Trying substitutions in a minibinder against a GyrI-like protein

The target was a GyrI-like small molecule binding domain-containing protein from Erysipelotrichaceae: MKQIKITEHESIVFTQLAIENIKQIQVYEFERYLQQFINRIQLQKVQTTGPLIHKLCGSTFTGQGDLLLDYILMVQSEHDTPGFETIASISLENCLRVEFCDHPRFFDLSHQKLSVYLYEHEYVSTGELYTLFYENSETCIHAVMYVPLEGASREIIQHS

The starting design was a 63-residue minibinder: MAKSFVLATIFFAVRQIAKKMTKEERKKLKKEVTKDLPGGEDFIEMLIEGKNNEPILKFLRSV

The site included a helical stretch of the target from Asp108 to Glu120, the following loop around Ser125, and strands carrying Leu56, Ser59, Phe61 and Leu67. All structures and outcomes here were computed, and none was measured in an assay.

Trial 1 made I10F/E25V/E32D in the starting design. Binder Ile10 had rested against target Val27 and Leu67, while Glu25 grazed target Phe61 and Glu32 leaned on it. Predicted affinity decreased, and the set was dropped. No reliable bound arrangement emerged, so contacts could not explain the loss.

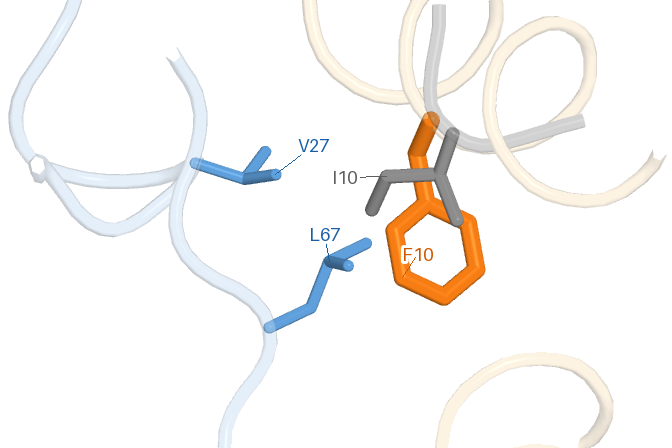
I10F beside target Val27 and Leu67, with the old side chain gray, the new one orange and target residues blue. Throughout, dashed lines are the polar contacts of just the one model drawn; only those that persist from model to model count as bonds in the text.

Trial 2 tried A2S/F5W/V33L. Binder Phe5 sat among target Phe30, His54, Phe107, Thr131 and Phe133, whereas Ala2 and Val33 only brushed the target. The outcome was no real change in predicted binding, so the starting design remained the current lead. Trp5 kept much of the aromatic contact and made a backbone hydrogen bond with target Asp108, suggesting room for a larger ring.

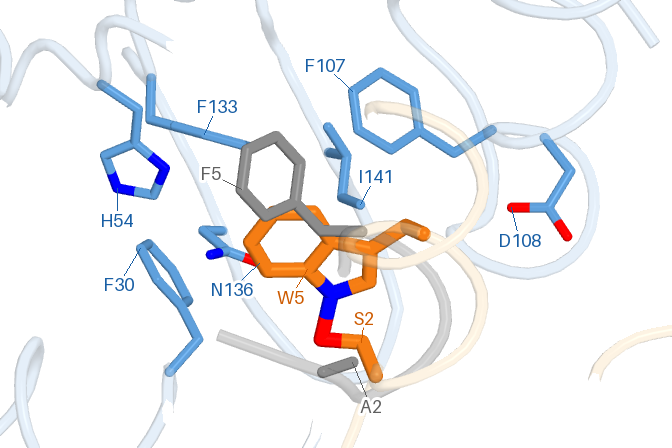
F5W and A2S, with target residues including His54, Phe107, Asp108 and Phe133.

Trial 3 was L60Y, at a helix 4 leucine that touched target Gln112 and Val116. Computationally, this binder bound far more favorably than the current lead and replaced it. Tyr60 kept those contacts, hydrogen bonded to Gln112, and added packing and a backbone hydrogen bond with target Lys113. Binder Phe43 and Met46 also settled against Val116. Tyrosine probably suited this partly polar surface by combining a broad ring with a hydroxyl.

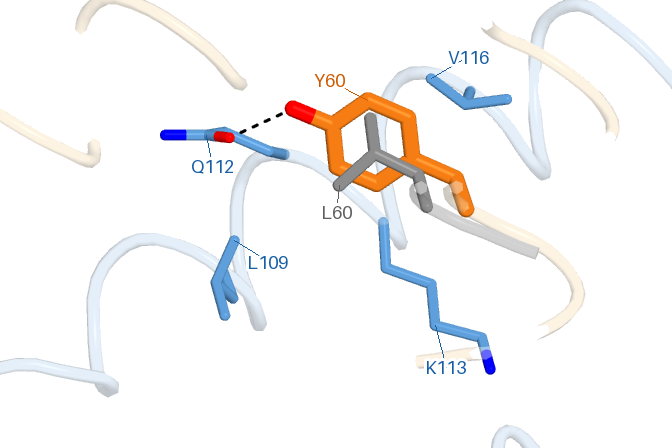
L60Y beside target Leu109, Gln112, Lys113 and Val116.

Trial 4 made L29S in helix 2, where the leucine lay against target Phe61. Predicted affinity fell sharply, and leucine stayed. Ser29 still reached Phe61, but binder Glu32 no longer did. A small polar side chain was probably poor cover for that hydrophobic ring, even while technically in contact.

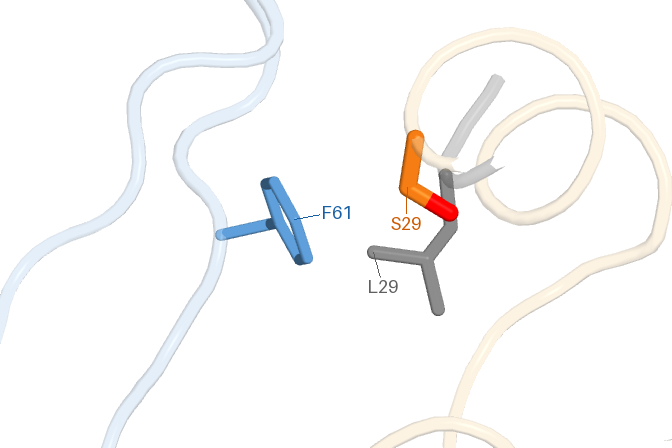
L29S beside target Phe61.

Trial 5, V6G, removed a side chain that contacted target Val27 and Phe30. The result was essentially unchanged predicted binding, and it was not adopted. Gly6 only skimmed the target, while binder Met1 picked up target Pro104. Either the valine contributed little or the flexible end of the chain compensated.

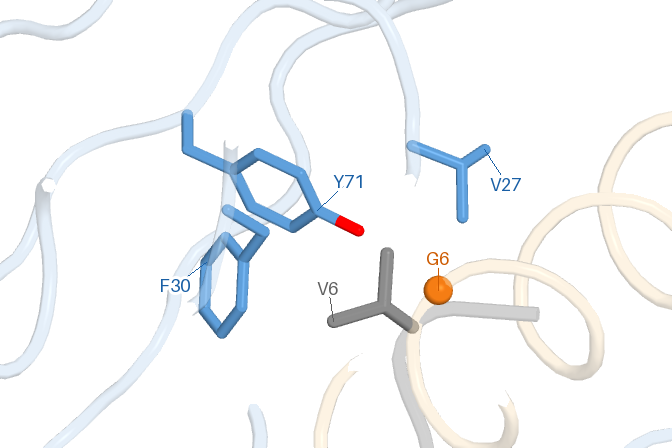
V6G near target Val27, Phe30 and Tyr71.

Trial 6 combined F5I/E32K/Y60L, changing the binder residues facing the target's aromatic cluster, Phe61 and Gln112, respectively. In the model it bound less favorably than the current lead and was discarded. Ile5 lost target Phe30 and Phe107, Lys32 stayed on Phe61, and Leu60 lacked the tyrosine's hydrogen bonds. Given trial 3, the reversion probably contributed, though its share was not isolated.

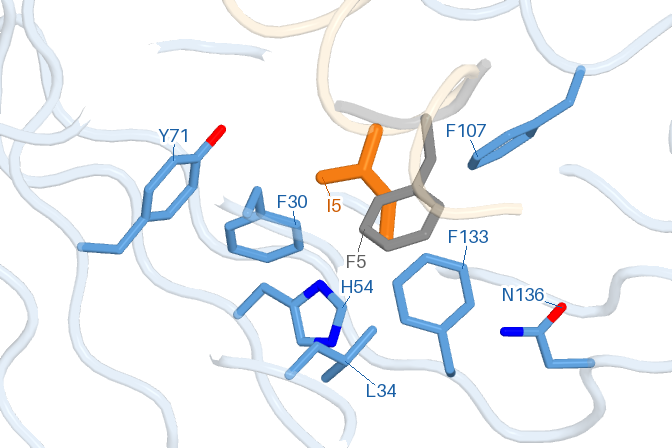
F5I among target residues including Phe30, His54, Phe107 and Phe133.

Trial 7 reversed a charge with R15E, where the arginine had lain against target Tyr119. Expected affinity decreased, so arginine was retained. Glu15 made no lasting contact with the target. A shorter, negative side chain was plausibly less able to lie along an aromatic ring.

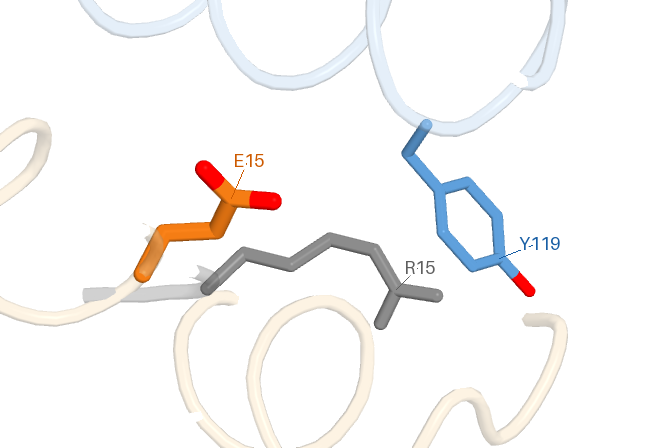
R15E near target Tyr119.

Trial 8 was K28N/L57F/Y60L. Binder Lys28 touched target Phe61, Leu57 touched target Tyr119 and Glu120, and Tyr60 hydrogen bonded to the same helix. The outcome was a large loss of predicted binding, and nothing was kept. Asn28 still met Phe61 and Phe57 added target Val116, but the hydrogen bonds at position 60 vanished again, which may explain part of the loss.

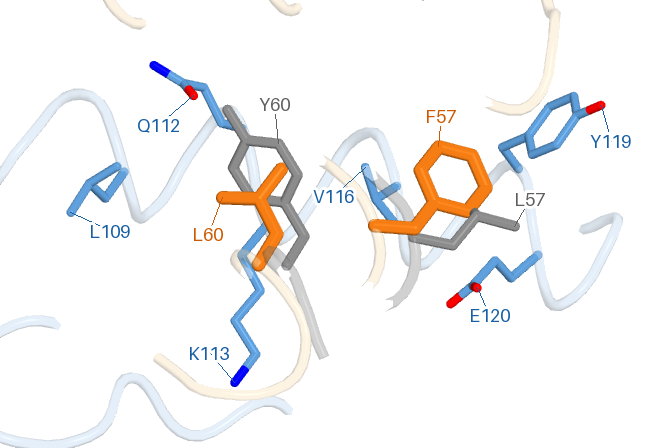
Y60L and L57F along target residues including Gln112, Val116, Tyr119 and Glu120.

Trial 9 tested F11I, at a residue that contacted target Gln112 and made a backbone hydrogen bond with target Ser115. Computationally, it bound comparably to the current lead, which stayed in place. Ile11 preserved both interactions, so the aromatic ring appeared dispensable.

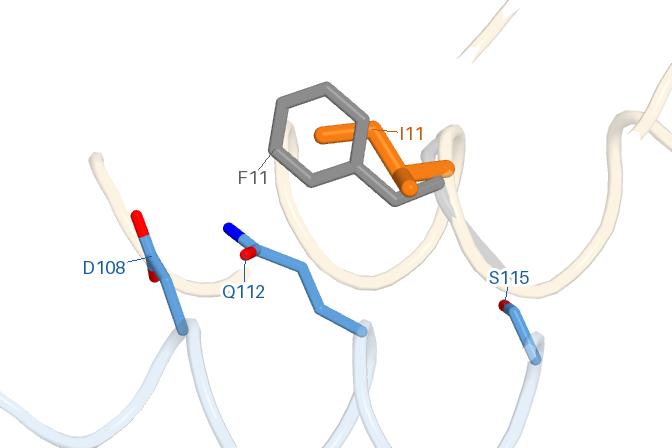
F11I beside target Asp108, Gln112 and Ser115.

Trial 10 made K28L/F43Y/L47W. Binder Lys28 met target Phe61, while in helix 3 Phe43 covered target Gln112 and Val116 and Leu47 met target Ser115. Predicted affinity dropped steeply, and the set was rejected. Leu28 and Trp47 kept their partners, but Tyr43 only grazed Gln112, and binder Asn52 lost its backbone hydrogen bond with target Tyr119. Extra bulk on helix 3 may have spoiled the fit, though no single substitution could be blamed.

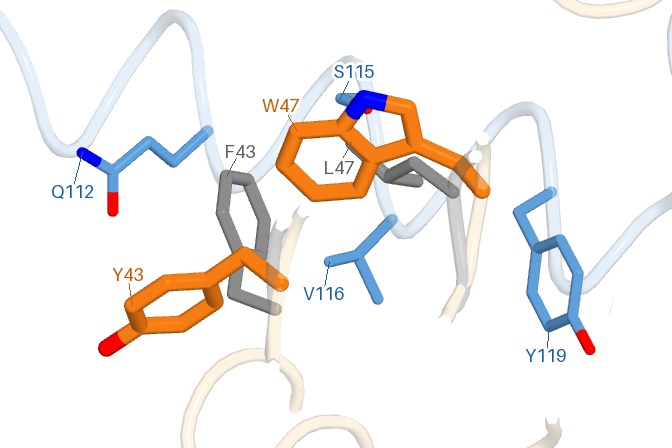
L47W and F43Y beside target Gln112, Ser115, Val116 and Tyr119.

Trial 11 was F12M, at a ring nestled among target Leu56, Leu118, Glu128, Leu129 and Val147. It brought no real change in modelled binding and was not carried forward. Met12 kept Leu129 and Val147 and traded the others for target Leu114 and Ser115. A flexible hydrophobic chain apparently filled this pocket about as well.

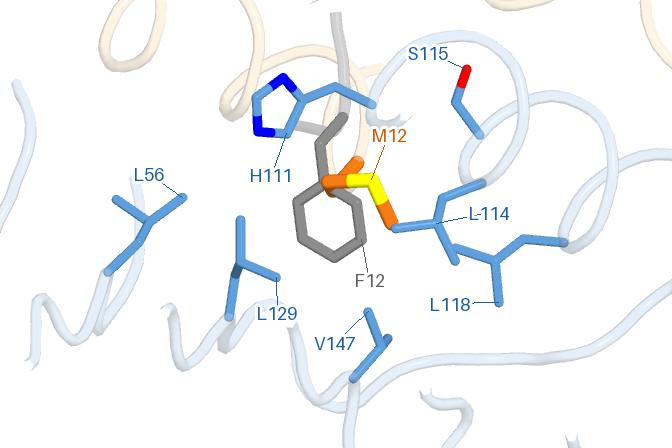
F12M among target residues including Leu56, Leu114, Leu129 and Val147.

Trial 12 combined S4P/T9I/V14A. Binder Ser4 brushed target Pro104 and Asp108, Thr9 touched target Leu56 and hydrogen bonded to target Tyr71, and Val14 had no consistent partner. Computationally, this binder bound more favorably and became the current lead. Pro4 rested on Pro104, Ile9 contacted Leu56 and target Leu129, and Ala14 stayed off the interface. Added hydrophobic contact may have outweighed the lost hydrogen bond, but the credit belonged to the set.

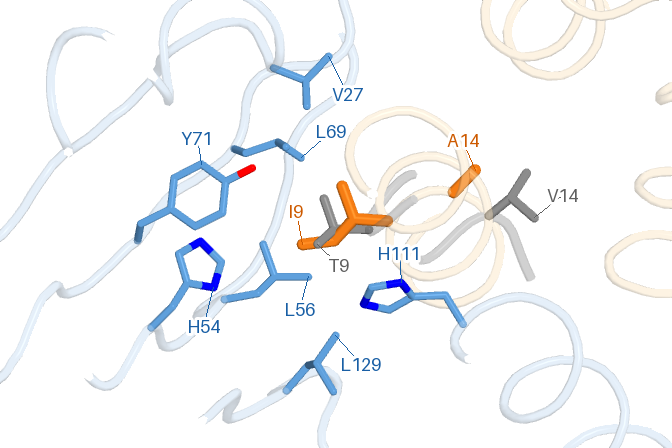
T9I and V14A, with target residues including Leu56, Tyr71 and Leu129.

Trial 13 tried M46F, where the methionine lay across target Val116 and Tyr119. Expected affinity decreased greatly, so methionine stayed. Phe46 touched the same residues, but binder Leu47 lost target Ser115 and binder Phe12 lost target Leu118. The rigid ring probably disturbed the neighboring packing in a way the pliable methionine did not.

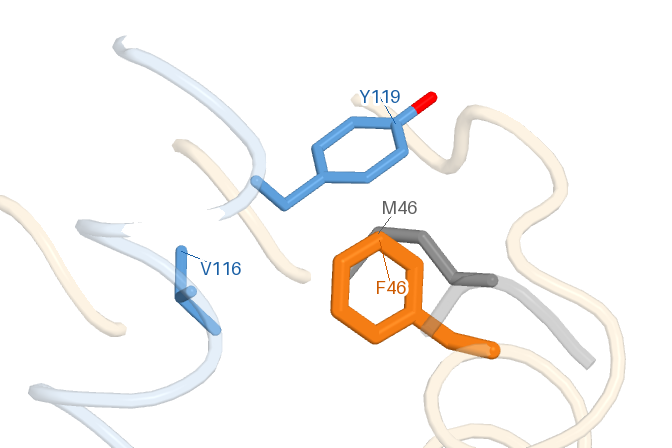
M46F beside target Val116 and Tyr119.

Trial 14 was A13Q, at a helix 1 alanine with a backbone hydrogen bond to target Ser59. The outcome was a large loss of computed binding, and alanine was kept. Gln13 hydrogen bonded to Ser59 and the backbone of target Gly127, yet binder Ile10 and Phe12 lost target Val27 and Leu56, respectively. The longer side chain may have acted as a wedge, costing more than its hydrogen bonds returned.

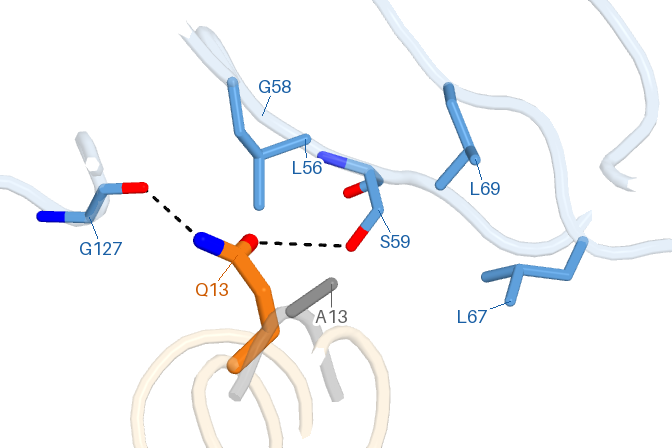
A13Q among target residues including Leu56, Ser59 and Gly127.

Trial 15 made A2M, where the alanine only skimmed target Pro104. In the model it bound less favorably than the current lead and was set aside. Met2 reached target Val27 and Tyr28, while binder Pro4 left Pro104. The new contacts possibly drew the binder's N-terminal loop out of a better position.

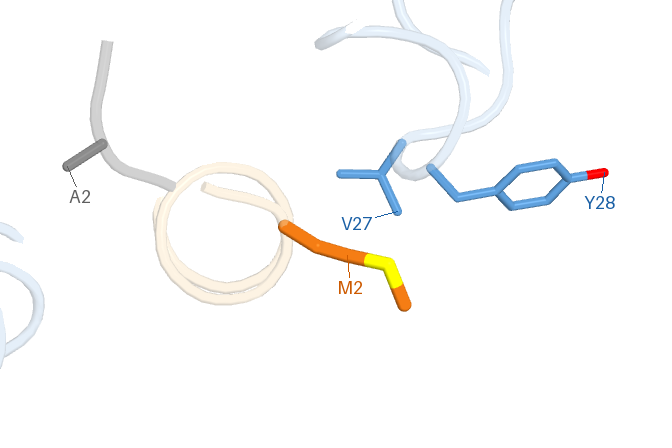
A2M near target Val27 and Tyr28, with the old binder laid onto the new pose.

Trial 16 tested A2E/R15F/S62Y. All had only light contacts in the current lead: Ala2 with target Pro104, Arg15 around target Tyr119, and Ser62 with target Gln3. Predicted affinity fell sharply, and the set was dropped. Glu2 found no stable partner, Phe15 met target Ser115, and Tyr62 made a backbone hydrogen bond with Gln3. Binder Ala8 lost its hydrogen bond to target Asp108 and Phe12 lost target Gly127 and Glu128, suggesting that helix 1 had shifted.

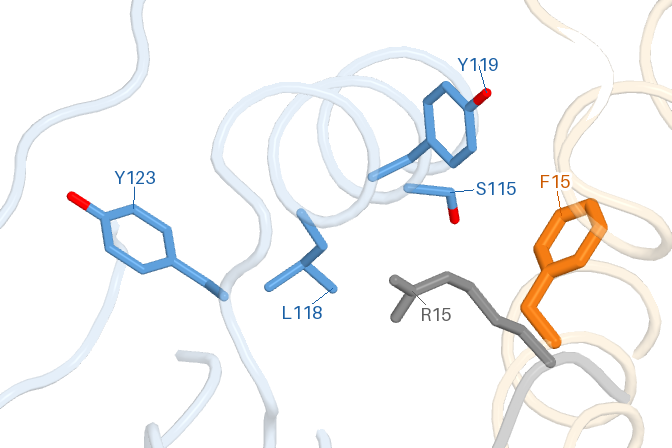
R15F near target Ser115, Leu118, Tyr119 and Tyr123.

Trial 17 made K3F/V6Y/E32F. Binder Lys3 formed a salt bridge with target Glu31, Val6 touched target Val27, and Glu32 lay on target Phe61 near the negative charge of target Asp66. The outcome was a gain in predicted binding, making this the current lead. Phe32 spread across target Phe61, Asp66 and Leu67, while Phe3 and Tyr6 made only glancing contacts. Broader packing and relief of charge repulsion at position 32 offered a plausible reason, although E32F was never tried alone.

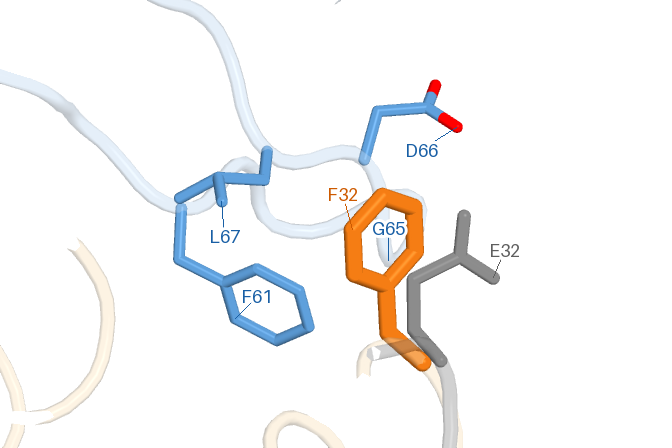
E32F beside target Phe61, Gly65, Asp66 and Leu67.

Trial 18 was Q16E/I48V/V63L. Binder Gln16 hydrogen bonded to both the side chain and backbone of target Ser125, Ile48 was off the interface, and Val63 touched target Met1 and paired its backbone with target Ile4. Computationally, the variant bound far less favorably and was discarded. Glu16 lost the bond to the Ser125 backbone, probably because glutamate lacks glutamine's amide donor. Leu63 exchanged the Ile4 pairing for contacts with target Leu109 and Lys113. Either change could have mattered.

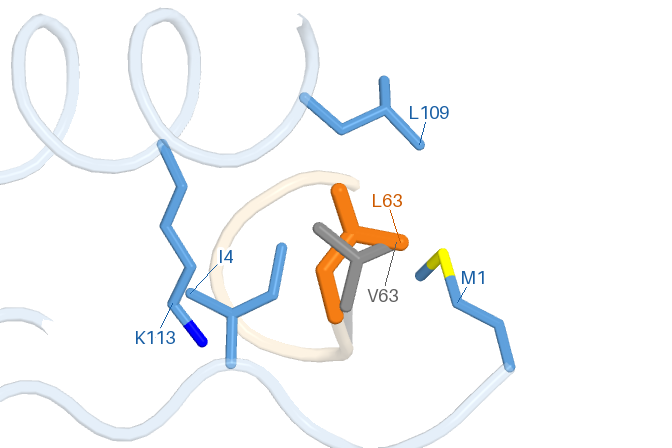
V63L near target Met1, Ile4, Leu109 and Lys113.

Trial 19 tried I17L, where the isoleucine contacted target Ser59 and Phe61. Predicted affinity decreased, and isoleucine stayed. Leu17 kept Ser59 but met target Thr60 instead of Phe61, and binder Ile9 lost target Leu129. Since the two side chains are isomers, their branching probably made the difference.

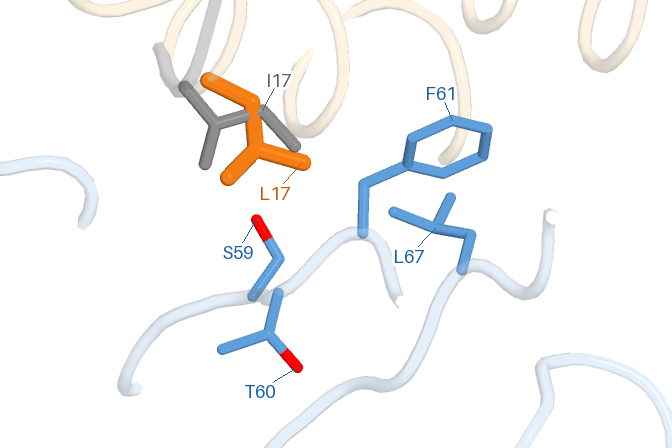
I17L beside target Ser59, Thr60, Phe61 and Leu67.

The best design overall carried K3F/S4P/V6Y/T9I/V14A/E32F/L60Y and was predicted to bind far better than the start: MAFPFYLAIIFFAARQIAKKMTKEERKKLKKFVTKDLPGGEDFIEMLIEGKNNEPILKFYRSV

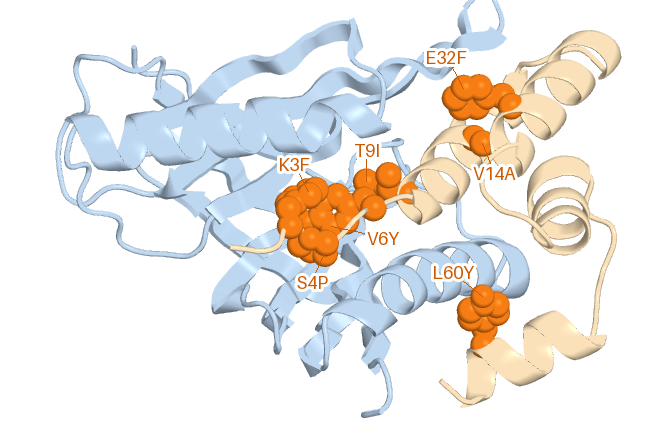
The final complex, with the target pale blue, the binder pale orange and side chains that differ from the start as orange spheres.

Along the target's helix from Gln112 to Glu120, the predictions favored hydrophobic packing supported by hydrogen bonds. Binder Tyr60 was the clearest example, alongside Phe43, a flexible Met46 and Leu47. Around target Phe61 they favored hydrophobic cover from binder Ile17, Leu29 and Phe32. On binder helix 1 they favored a nonpolar Ile9, phenylalanine or methionine at 12, a small Ala13, arginine over glutamate at 15, and Gln16 facing target Ser125. The preferences at 9, 16, 32, 43 and 47 came from combined substitutions and were less certain, while positions 5, 6 and 11 tolerated some change.

The predictions argued against a small polar residue at binder position 29, extra bulk at 13 or on the contact face of helix 3, methionine at 2, and even leucine at 17. New contacts at a substituted residue were often a poor bargain when established ones disappeared elsewhere.